# Designing a minibinder for an AidB-like acyl-CoA dehydrogenase

Exposed β-strands pose a chemical problem: their backbone groups give up water when a binder arrives and need new hydrogen-bond partners, while the greasy and charged side chains around them need suitable neighbours. This site, on an alkylation response protein AidB-like acyl-CoA dehydrogenase from Actinomycetes, combines such strands with nearby helices.

All structures here are models, and every verdict on binding is computed from them rather than measured.

Target sequence: MPPQMLHMILPRSDYEIVDDSWNVVGLRGTGSKDVIVKDAFVPSYRTMDAMKVMDGTAQREAGMTETLYLMPWSTMFPLGISSATIGIAEGALAAALDYQRERVNSSGDAIKDDPYVMYAIGEAAADINAARQELLANADRIFDMVDSGKEVSFEDRAAGRRTQVRAVWREVSAVDEIFARCGGNAARMDKPLQRYWRDVHVGQAHAIHVPTTVYHASALSSLGVDPQGPLRAMI

Starting 79-residue binder: IRLNLYVRVSAFRIFFFDDDGDVVLVIYPKFFTLPDGRPVSVFLIEDLERGEDFLVVTVPVDPDDIDDDDVTIKVYADS

The two are predicted to dock like this:
Amino acid sequence: MPPQMLHMILPRSDYEIVDDSWNVVGLRGTGSKDVIVKDAFVPSYRTMDAMKVMDGTAQREAGMTETLYLMPWSTMFPLGISSATIGIAEGALAAALDYQRERVNSSGDAIKDDPYVMYAIGEAAADINAARQELLANADRIFDMVDSGKEVSFEDRAAGRRTQVRAVWREVSAVDEIFARCGGNAARMDKPLQRYWRDVHVGQAHAIHVPTTVYHASALSSLGVDPQGPLRAMI
Amino acid sequence: IRLNLYVRVSAFRIFFFDDDGDVVLVIYPKFFTLPDGRPVSVFLIEDLERGEDFLVVTVPVDPDDIDDDDVTIKVYADS
């Protein structure tokens, strides 16, 4: 039997939180929390087939008929993570602009007159905006399909997932390029840009942003081939 | 299924808003791979409308194990 992606739901009484309150200046609310579960029993009624949640079946069986409840999980959940990652990339662009505004090059020339740096900033701004726009367009497309009562097929979901993954990878490449032009001093731990750079790479590394199975499943669907097993897990 | 878990959830928070712009749900996600190669997600969820918090752990399982009280899943992530 192939493995089943299973959601296990635990009430508050079944886990402990150790709040490791990191007083990180400038990024309050991003502190780590340790979650501990000690031999908790998860009965079957607190489990759910993740695939039925992803395709909207579980919601319909529960009588949740508003459009947002019927949206595929693969559209809505990754959008939250992808949008947060884009927000970090937008912050990185702003931080890079602030950092470069205060700088002159080693010859004393203003950074605004350096075509290499200005080119990189302009290109990154365009790529980050494109990533933002394609995420919004996919969300709107799927919403319109669900709102009008149309079926959202595996192929539709896979194309949307492809869009989400590519948007994040595009924006991370953009942040890499602008970070590369800020010099070694920007890498110092007390500077804000290196934190954005690290955070956007953490977002990119998120399991829902791994491109291999998503792109493969999308391509198979375009050929009329129904993806099997692990190729379905992230769609 | 019985669960044992120790993970440090993500520094990122995901906010969901209602039509009035009020935050109704906050999620602290964590994704990683177990030593045996299985992908795992852990979501610490704060449901502000209901005033309830809960944990959702998602992992591939053998379908035969779902109703088995003797099966223990261990989920530990160091970083």

The binder's first strand pairs with the target between Lys33 and Val42, and its fifth with the target between Gln4 and Leu10. Each candidate is built on, and compared with, the best design so far, called the template. Mutations always refer to the binder.

## Tyr6Arg

Tyr6, in the first strand, hydrogen-bonds to target Asp34 and lies against it and Ile36. Which way does Tyr6Arg move predicted binding?

Result: Neither way, so the template stays. Arginine forms a salt bridge with target Asp34 and still touches Ile36, probably trading one adequate polar interaction for another.

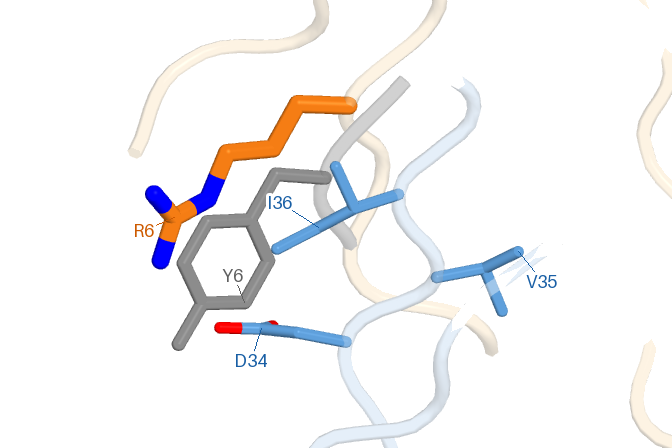
Tyr6Arg beside target Asp34, Val35 and Ile36, with the old side chain gray, the new one orange and target residues blue. Only one of the repeated predictions is pictured each time, with dashes for its possible hydrogen bonds; the text follows the consensus of the predictions, so the two can differ.

## Tyr6Arg and Asp53Glu

Tyr6Arg is now paired with Asp53Glu in the fifth strand, where aspartate only grazes target Pro11, Arg12 and Tyr15. Is this candidate worth pursuing?

Result: Not for predicted binding, which is unchanged. Arg6 again pairs with target Asp34, while the longer Glu53 makes a salt bridge to Arg12 and a hydrogen bond to Tyr15. Competition from water may cancel their benefit.

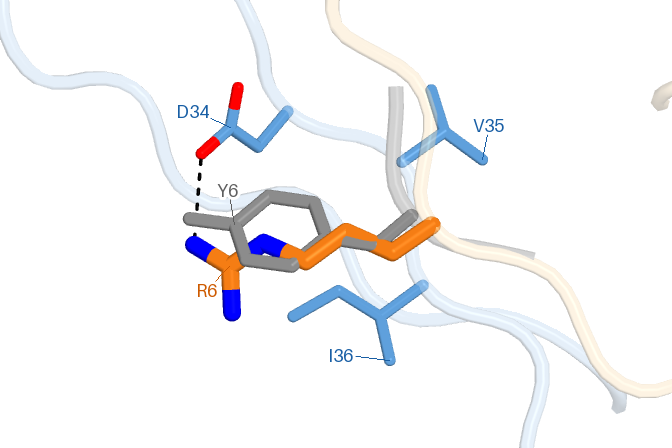
Tyr6Arg with target Asp34, Val35 and Ile36.

## Val9Leu and Arg38Trp

Val9, just past the first strand, touches target Lys33 and shares a backbone hydrogen bond with it. Arg38, in the fourth strand, has no lasting contact. Do Val9Leu and Arg38Trp represent an improvement?

Result: Yes, a predicted improvement, and this becomes the template. Leu9 keeps the backbone bond and leans on target Val35. Trp38 settles against target Pro3, Met5, Gly229, Pro230 and Ala233, and binder Pro39 gains Met234. A broad ring covering this nonpolar patch is a plausible explanation, although neither mutation is tested alone.

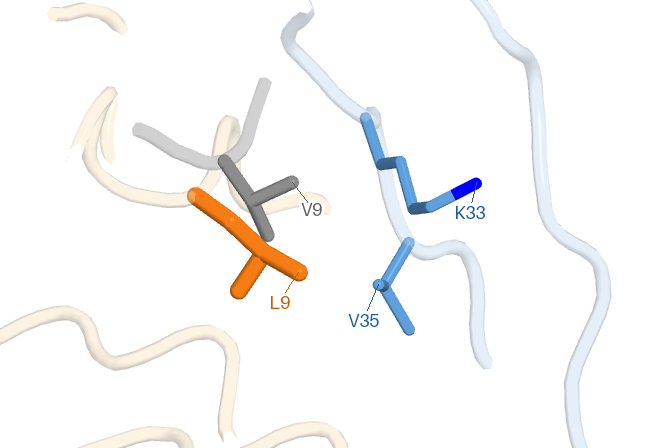
Val9Leu with target Lys33 and Val35.

## Leu9Phe and Leu55Gln

Leu9 rests on target Val35. So does Leu55, in the fifth strand, which also touches Tyr15 and pairs with Leu10's backbone. Would Leu9Phe with Leu55Gln hurt binding?

Result: No, the model suggests no real effect. Phe9 touches target Lys33 and Val35, whereas Gln55 keeps Tyr15 but loses Val35. Both backbone links survive, which may explain the tolerance.

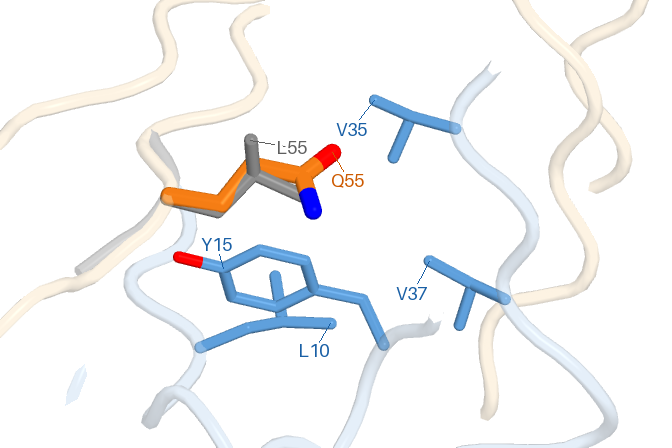
Leu55Gln with target Leu10, Tyr15, Val35 and Val37.

## Ile1Leu

Ile1 begins the first strand with a backbone hydrogen bond to target Val42. If the binder carried Ile1Leu, would binding get stronger?

Result: No, it is expected to stay about the same. Leucine keeps that bond, which probably depends little on side-chain branching.

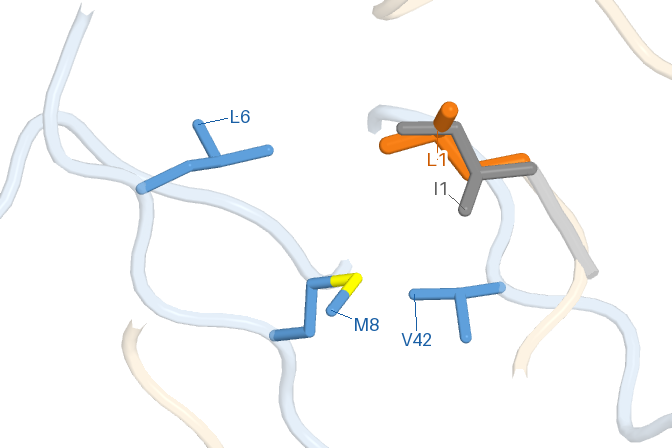
Ile1Leu with target Leu6, Met8 and Val42.

## Glu46Asp and Leu55Arg

Glu46, in the fourth strand, just brushes target Lys33, while Leu55 lies against Tyr15 and Val35. In which direction do Glu46Asp and Leu55Arg shift binding?

Result: Sharply downward in the prediction, so the template stays. Asp46 has no stable contact. Arg55 keeps its backbone bond and sits against target Leu10, Tyr15 and Val35, while binder Leu3, Asn4 and Arg8 lose packing contacts. Placing a charge among greasy residues may be costly, even where neutral glutamine was tolerated, but Asp46 could also contribute.

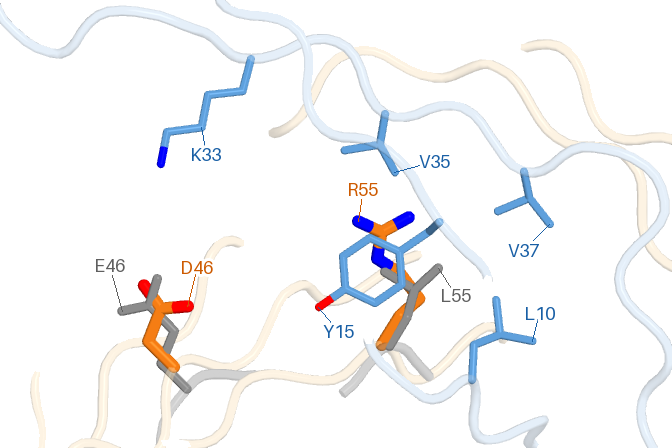
Leu55Arg and Glu46Asp with target Leu10, Tyr15, Lys33, Val35 and Val37.

## Ile27Val

Ile27, in the third strand, makes only glancing contact with target Phe77. Is Ile27Val worth pursuing?

Result: Not for binding; the prediction is unchanged. The shorter valine has no persistent contact, suggesting that isoleucine contributes little here.

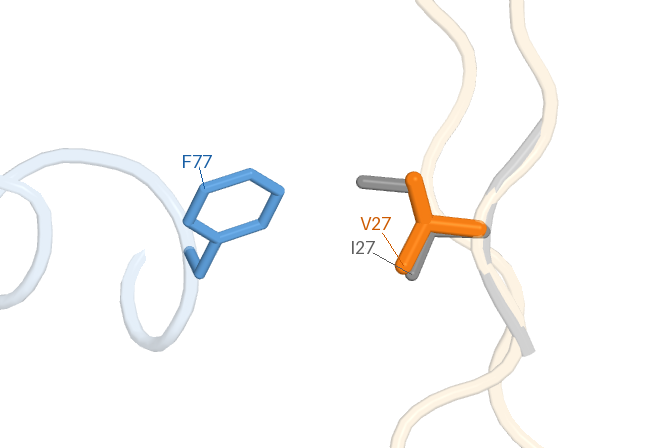
Ile27Val with target Phe77.

## Leu9Ala and Leu44Ile

Leu9 touches target Val35 and the Lys33 backbone. Leu44, in the fourth strand, lies against target Tyr15, Ile17 and Lys33. Are Leu9Ala and Leu44Ile an improvement?

Result: No, modelled binding is neither better nor worse. Ala9 meets target Trp22, Ser32 and Lys33 and hydrogen-bonds to Asp34, while Ile44 touches Ile17 and Val35. The binder's loop appears to resettle, perhaps compensating for the smaller side chain.

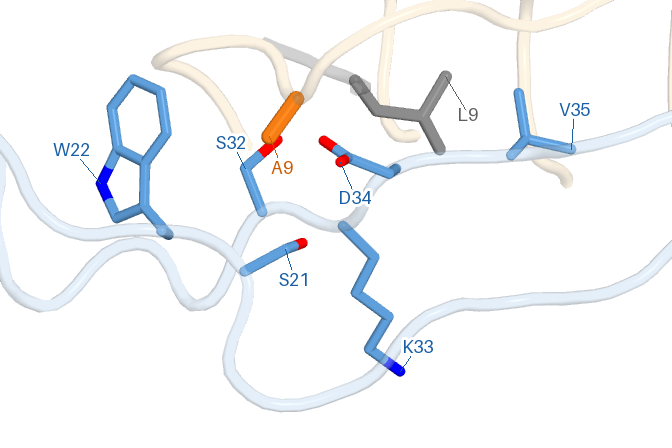
Leu9Ala with target Ser21, Trp22, Ser32, Lys33, Asp34 and Val35.

## Leu3Trp and Val7Glu

Both positions lie in the first strand. Leu3 nestles against target Met8, Leu10 and Val37 and pairs with the backbone of Asp39 and Ala40; Val7 pairs with Val35. Would Leu3Trp with Val7Glu hurt binding?

Result: Yes, it is predicted to hurt, and the candidate is dropped. Neither new residue holds a contact, so their backbone bonds disappear too. Tryptophan may be too bulky, and glutamate is a poorer strand former than valine; either could disrupt the pairing.

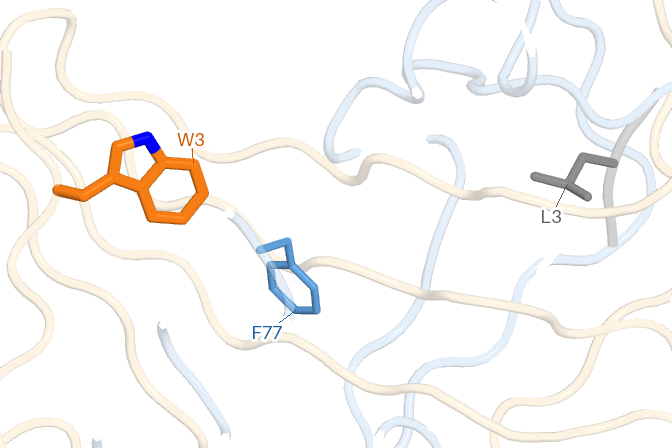
Leu3Trp and target Phe77, with the old binder overlaid on the new pose.

## Leu55Met and Ile66Leu

Leu55 contacts target Tyr15 and Val35, and Ile66, in a loop, touches target Leu6. Would Leu55Met with Ile66Leu strengthen binding?

Result: No, computed binding stays about level. Met55 adds packing against target Leu10, and Leu66 adds Gln4. Both swaps preserve nonpolar character and roughly the same size, which probably explains the indifference.

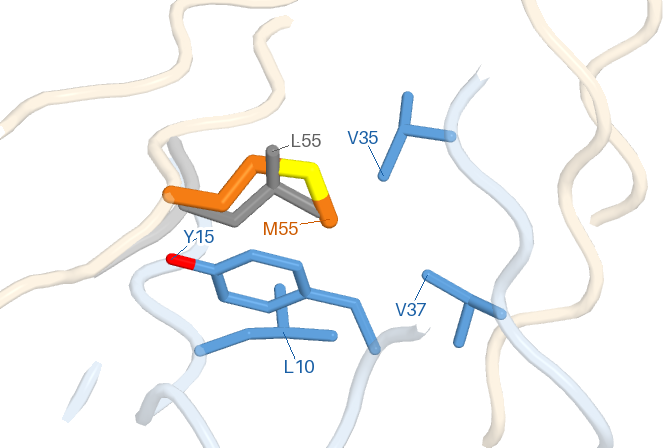
Leu55Met with target Leu10, Tyr15, Val35 and Val37.

## Asn4His and Ala11Leu

Asn4, in the first strand, touches target Asp39 and hydrogen-bonds to its backbone. Ala11, in a loop, touches target Trp22. Which way do Asn4His and Ala11Leu move binding?

Result: No directional change is predicted. His4 stays against target Asp39 without the hydrogen bond, and Leu11 contacts Ser32 in place of Trp22. The lost interactions seem dispensable in this combination.

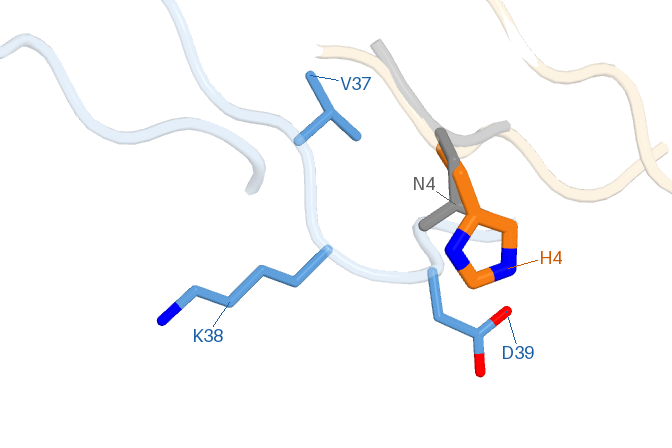
Asn4His with target Val37, Lys38 and Asp39.

## Leu44Phe and Glu46Leu

Leu44 rests on target Tyr15, Ile17 and Lys33, and Glu46 skims Lys33. Is a candidate with Leu44Phe and Glu46Leu worth pursuing?

Result: Not on predicted binding, which holds steady. Phe44 keeps the same partners, Leu46 finds none, and binder Asp53 gains a salt bridge with target Arg12. Position 44 seems to accept various hydrophobic shapes, and position 46 appears not to need its charge.

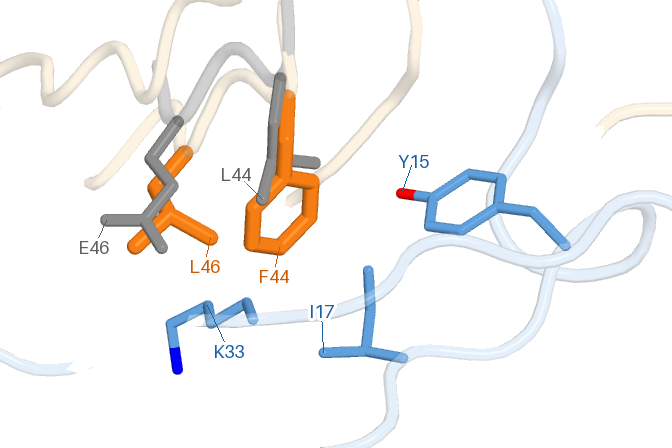
Leu44Phe and Glu46Leu with target Tyr15, Ile17 and Lys33.

## Tyr6Arg and Val59Ala

Tyr6 contacts target Asp34 and Ile36, while Val59, in the fifth strand, pairs with the backbone of target Leu6. Do Tyr6Arg and Val59Ala improve binding?

Result: No, the prediction is neither better nor worse. Arg6 makes its salt bridge and Ala59 keeps the backbone bond. Binder Leu3 and Val57 lose contact with target Met8, apparently at little net cost.

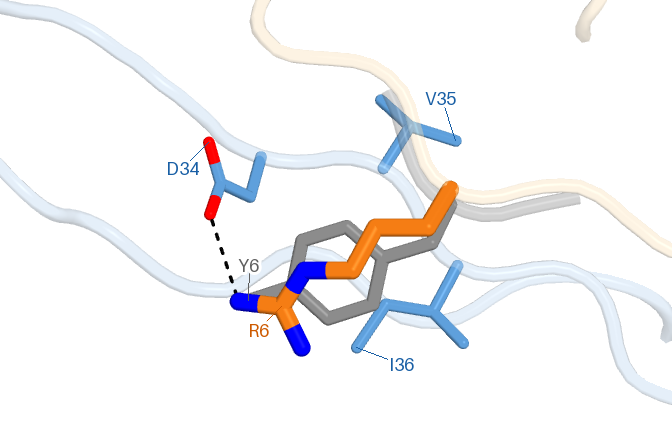
Tyr6Arg with target Asp34, Val35 and Ile36.

## Pro29Glu

Pro29, in the third strand, has no sustained contact with the target. Would Pro29Glu hurt binding?

Result: No, it is predicted to help, and this becomes the template. Glu29 lies against target Phe77 and His206 and hydrogen-bonds to the histidine. Its methylene groups can pack while its carboxylate accepts a hydrogen bond, which likely suits this mixed surface. Removing proline may also ease the strand's geometry.

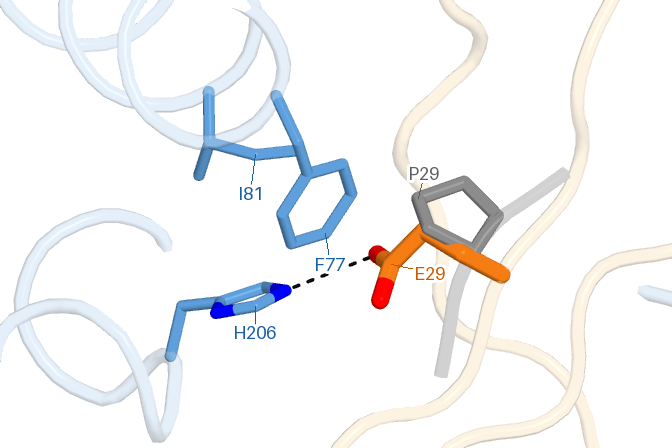
Pro29Glu with target Phe77, Ile81 and His206.

## Tyr6Arg and Ile14Phe

Tyr6 still sits by target Asp34 and Ile36. Ile14, in the second strand, touches Phe77 and Ile81 on a target helix. With Tyr6Arg and Ile14Phe, would binding get stronger?

Result: Yes, it is expected to strengthen, and both mutations enter the template. Arg6 pairs with target Asp34, and Phe14 spans Phe77, Gly80 and Ile81. Glycine, lacking a side chain, leaves room for a flat ring. Since Tyr6Arg alone was neutral earlier, Phe14 is the likelier contributor, though it is not tested separately.

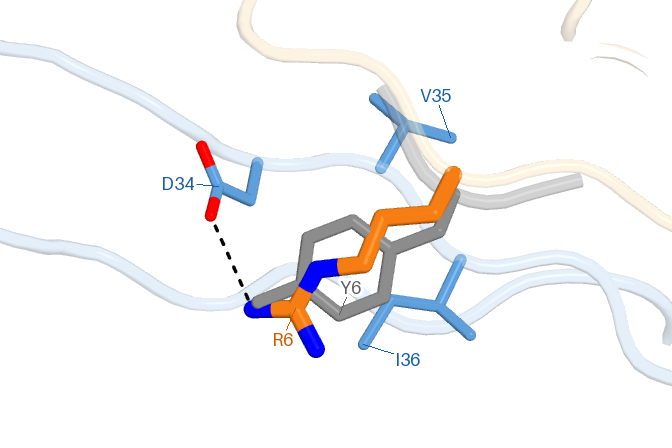
Tyr6Arg with target Asp34, Val35 and Ile36.

## Phe43Leu

Phe43, in the fourth strand, rests against target Phe77. In which direction does Phe43Leu shift binding?

Result: Neither, according to the model, so Phe43 stays. Leucine loses the contact, perhaps harmlessly because binder Phe14, Glu29 and Phe31 also lie against that ring.

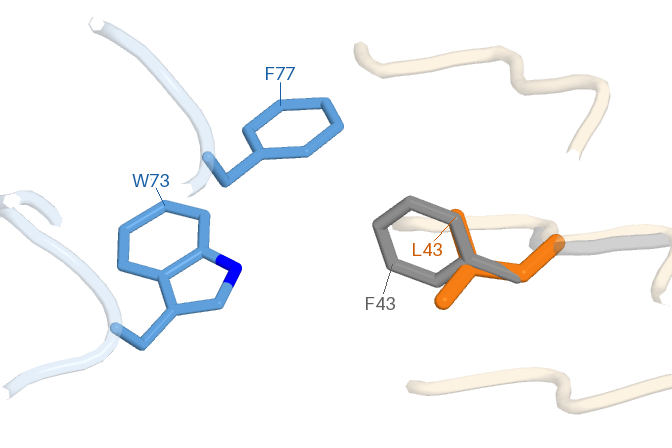
Phe43Leu with target Trp73 and Phe77.

## Trp38Phe and Val61His

Trp38 covers target Pro3, Met5, Gly229, Pro230 and Ala233. Val61, in the fifth strand, pairs with target Gln4 and touches Leu6. Are Trp38Phe and Val61His worth pursuing?

Result: No, predicted binding is worse, and the template stays. Phe38 loses target Met5, His61 keeps valine's contacts, and binder Asp69 loses target Phe41. The smaller ring may cover too little, or polar histidine may sit poorly against leucine; the pair cannot distinguish these causes.

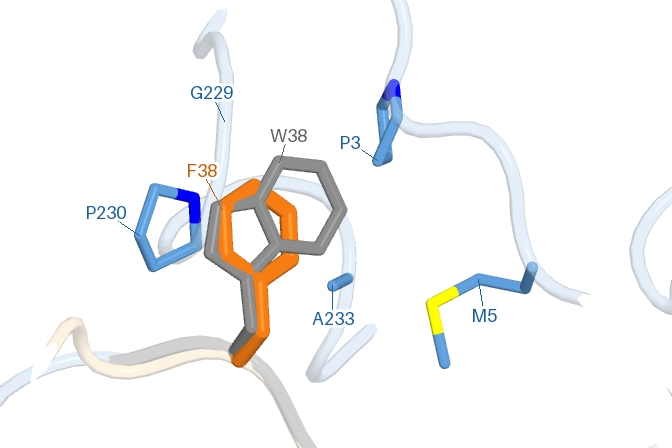
Trp38Phe with target Pro3, Met5, Gly229, Pro230 and Ala233.

## The resulting design

The best design carries Tyr6Arg, Val9Leu, Ile14Phe, Pro29Glu and Arg38Trp. Its interface is modelled with confidence, and its predicted binding is far better than the starting binder's.

Final sequence: IRLNLRVRLSAFRFFFFDDDGDVVLVIYEKFFTLPDGWPVSVFLIEDLERGEDFLVVTVPVDPDDIDDDDVTIKVYADS

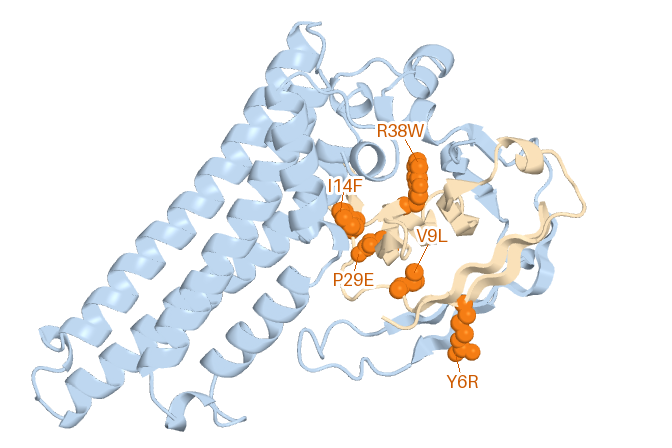
The whole final complex, with the target pale blue, the binder pale orange and side chains that differ from the start as orange spheres.

## What this target wants

The predictions favor intact backbone pairing along the binder's first and fifth strands, supported by modest hydrophobic side chains such as Leu3, Val7 and Leu55. Beyond that framework, they favor covering the target's helical surfaces: tryptophan at binder position 38 by target Met5, Pro230 and Ala233, phenylalanine at 14 over target Gly80, and glutamate at 29 to meet target His206. Only Glu29's predicted benefit is shown in isolation.

Binder positions 1, 6, 9, 27, 43 and 44 tolerate the replacements tried, and added salt bridges to target Asp34 or Arg12 bring no evident gain. The predictions discourage bulk at binder position 3 with charge at 7, arginine at 55 with aspartate at 46, and a smaller ring at 38 with histidine at 61. Each of these warnings applies to a pair, so the individual causes remain uncertain.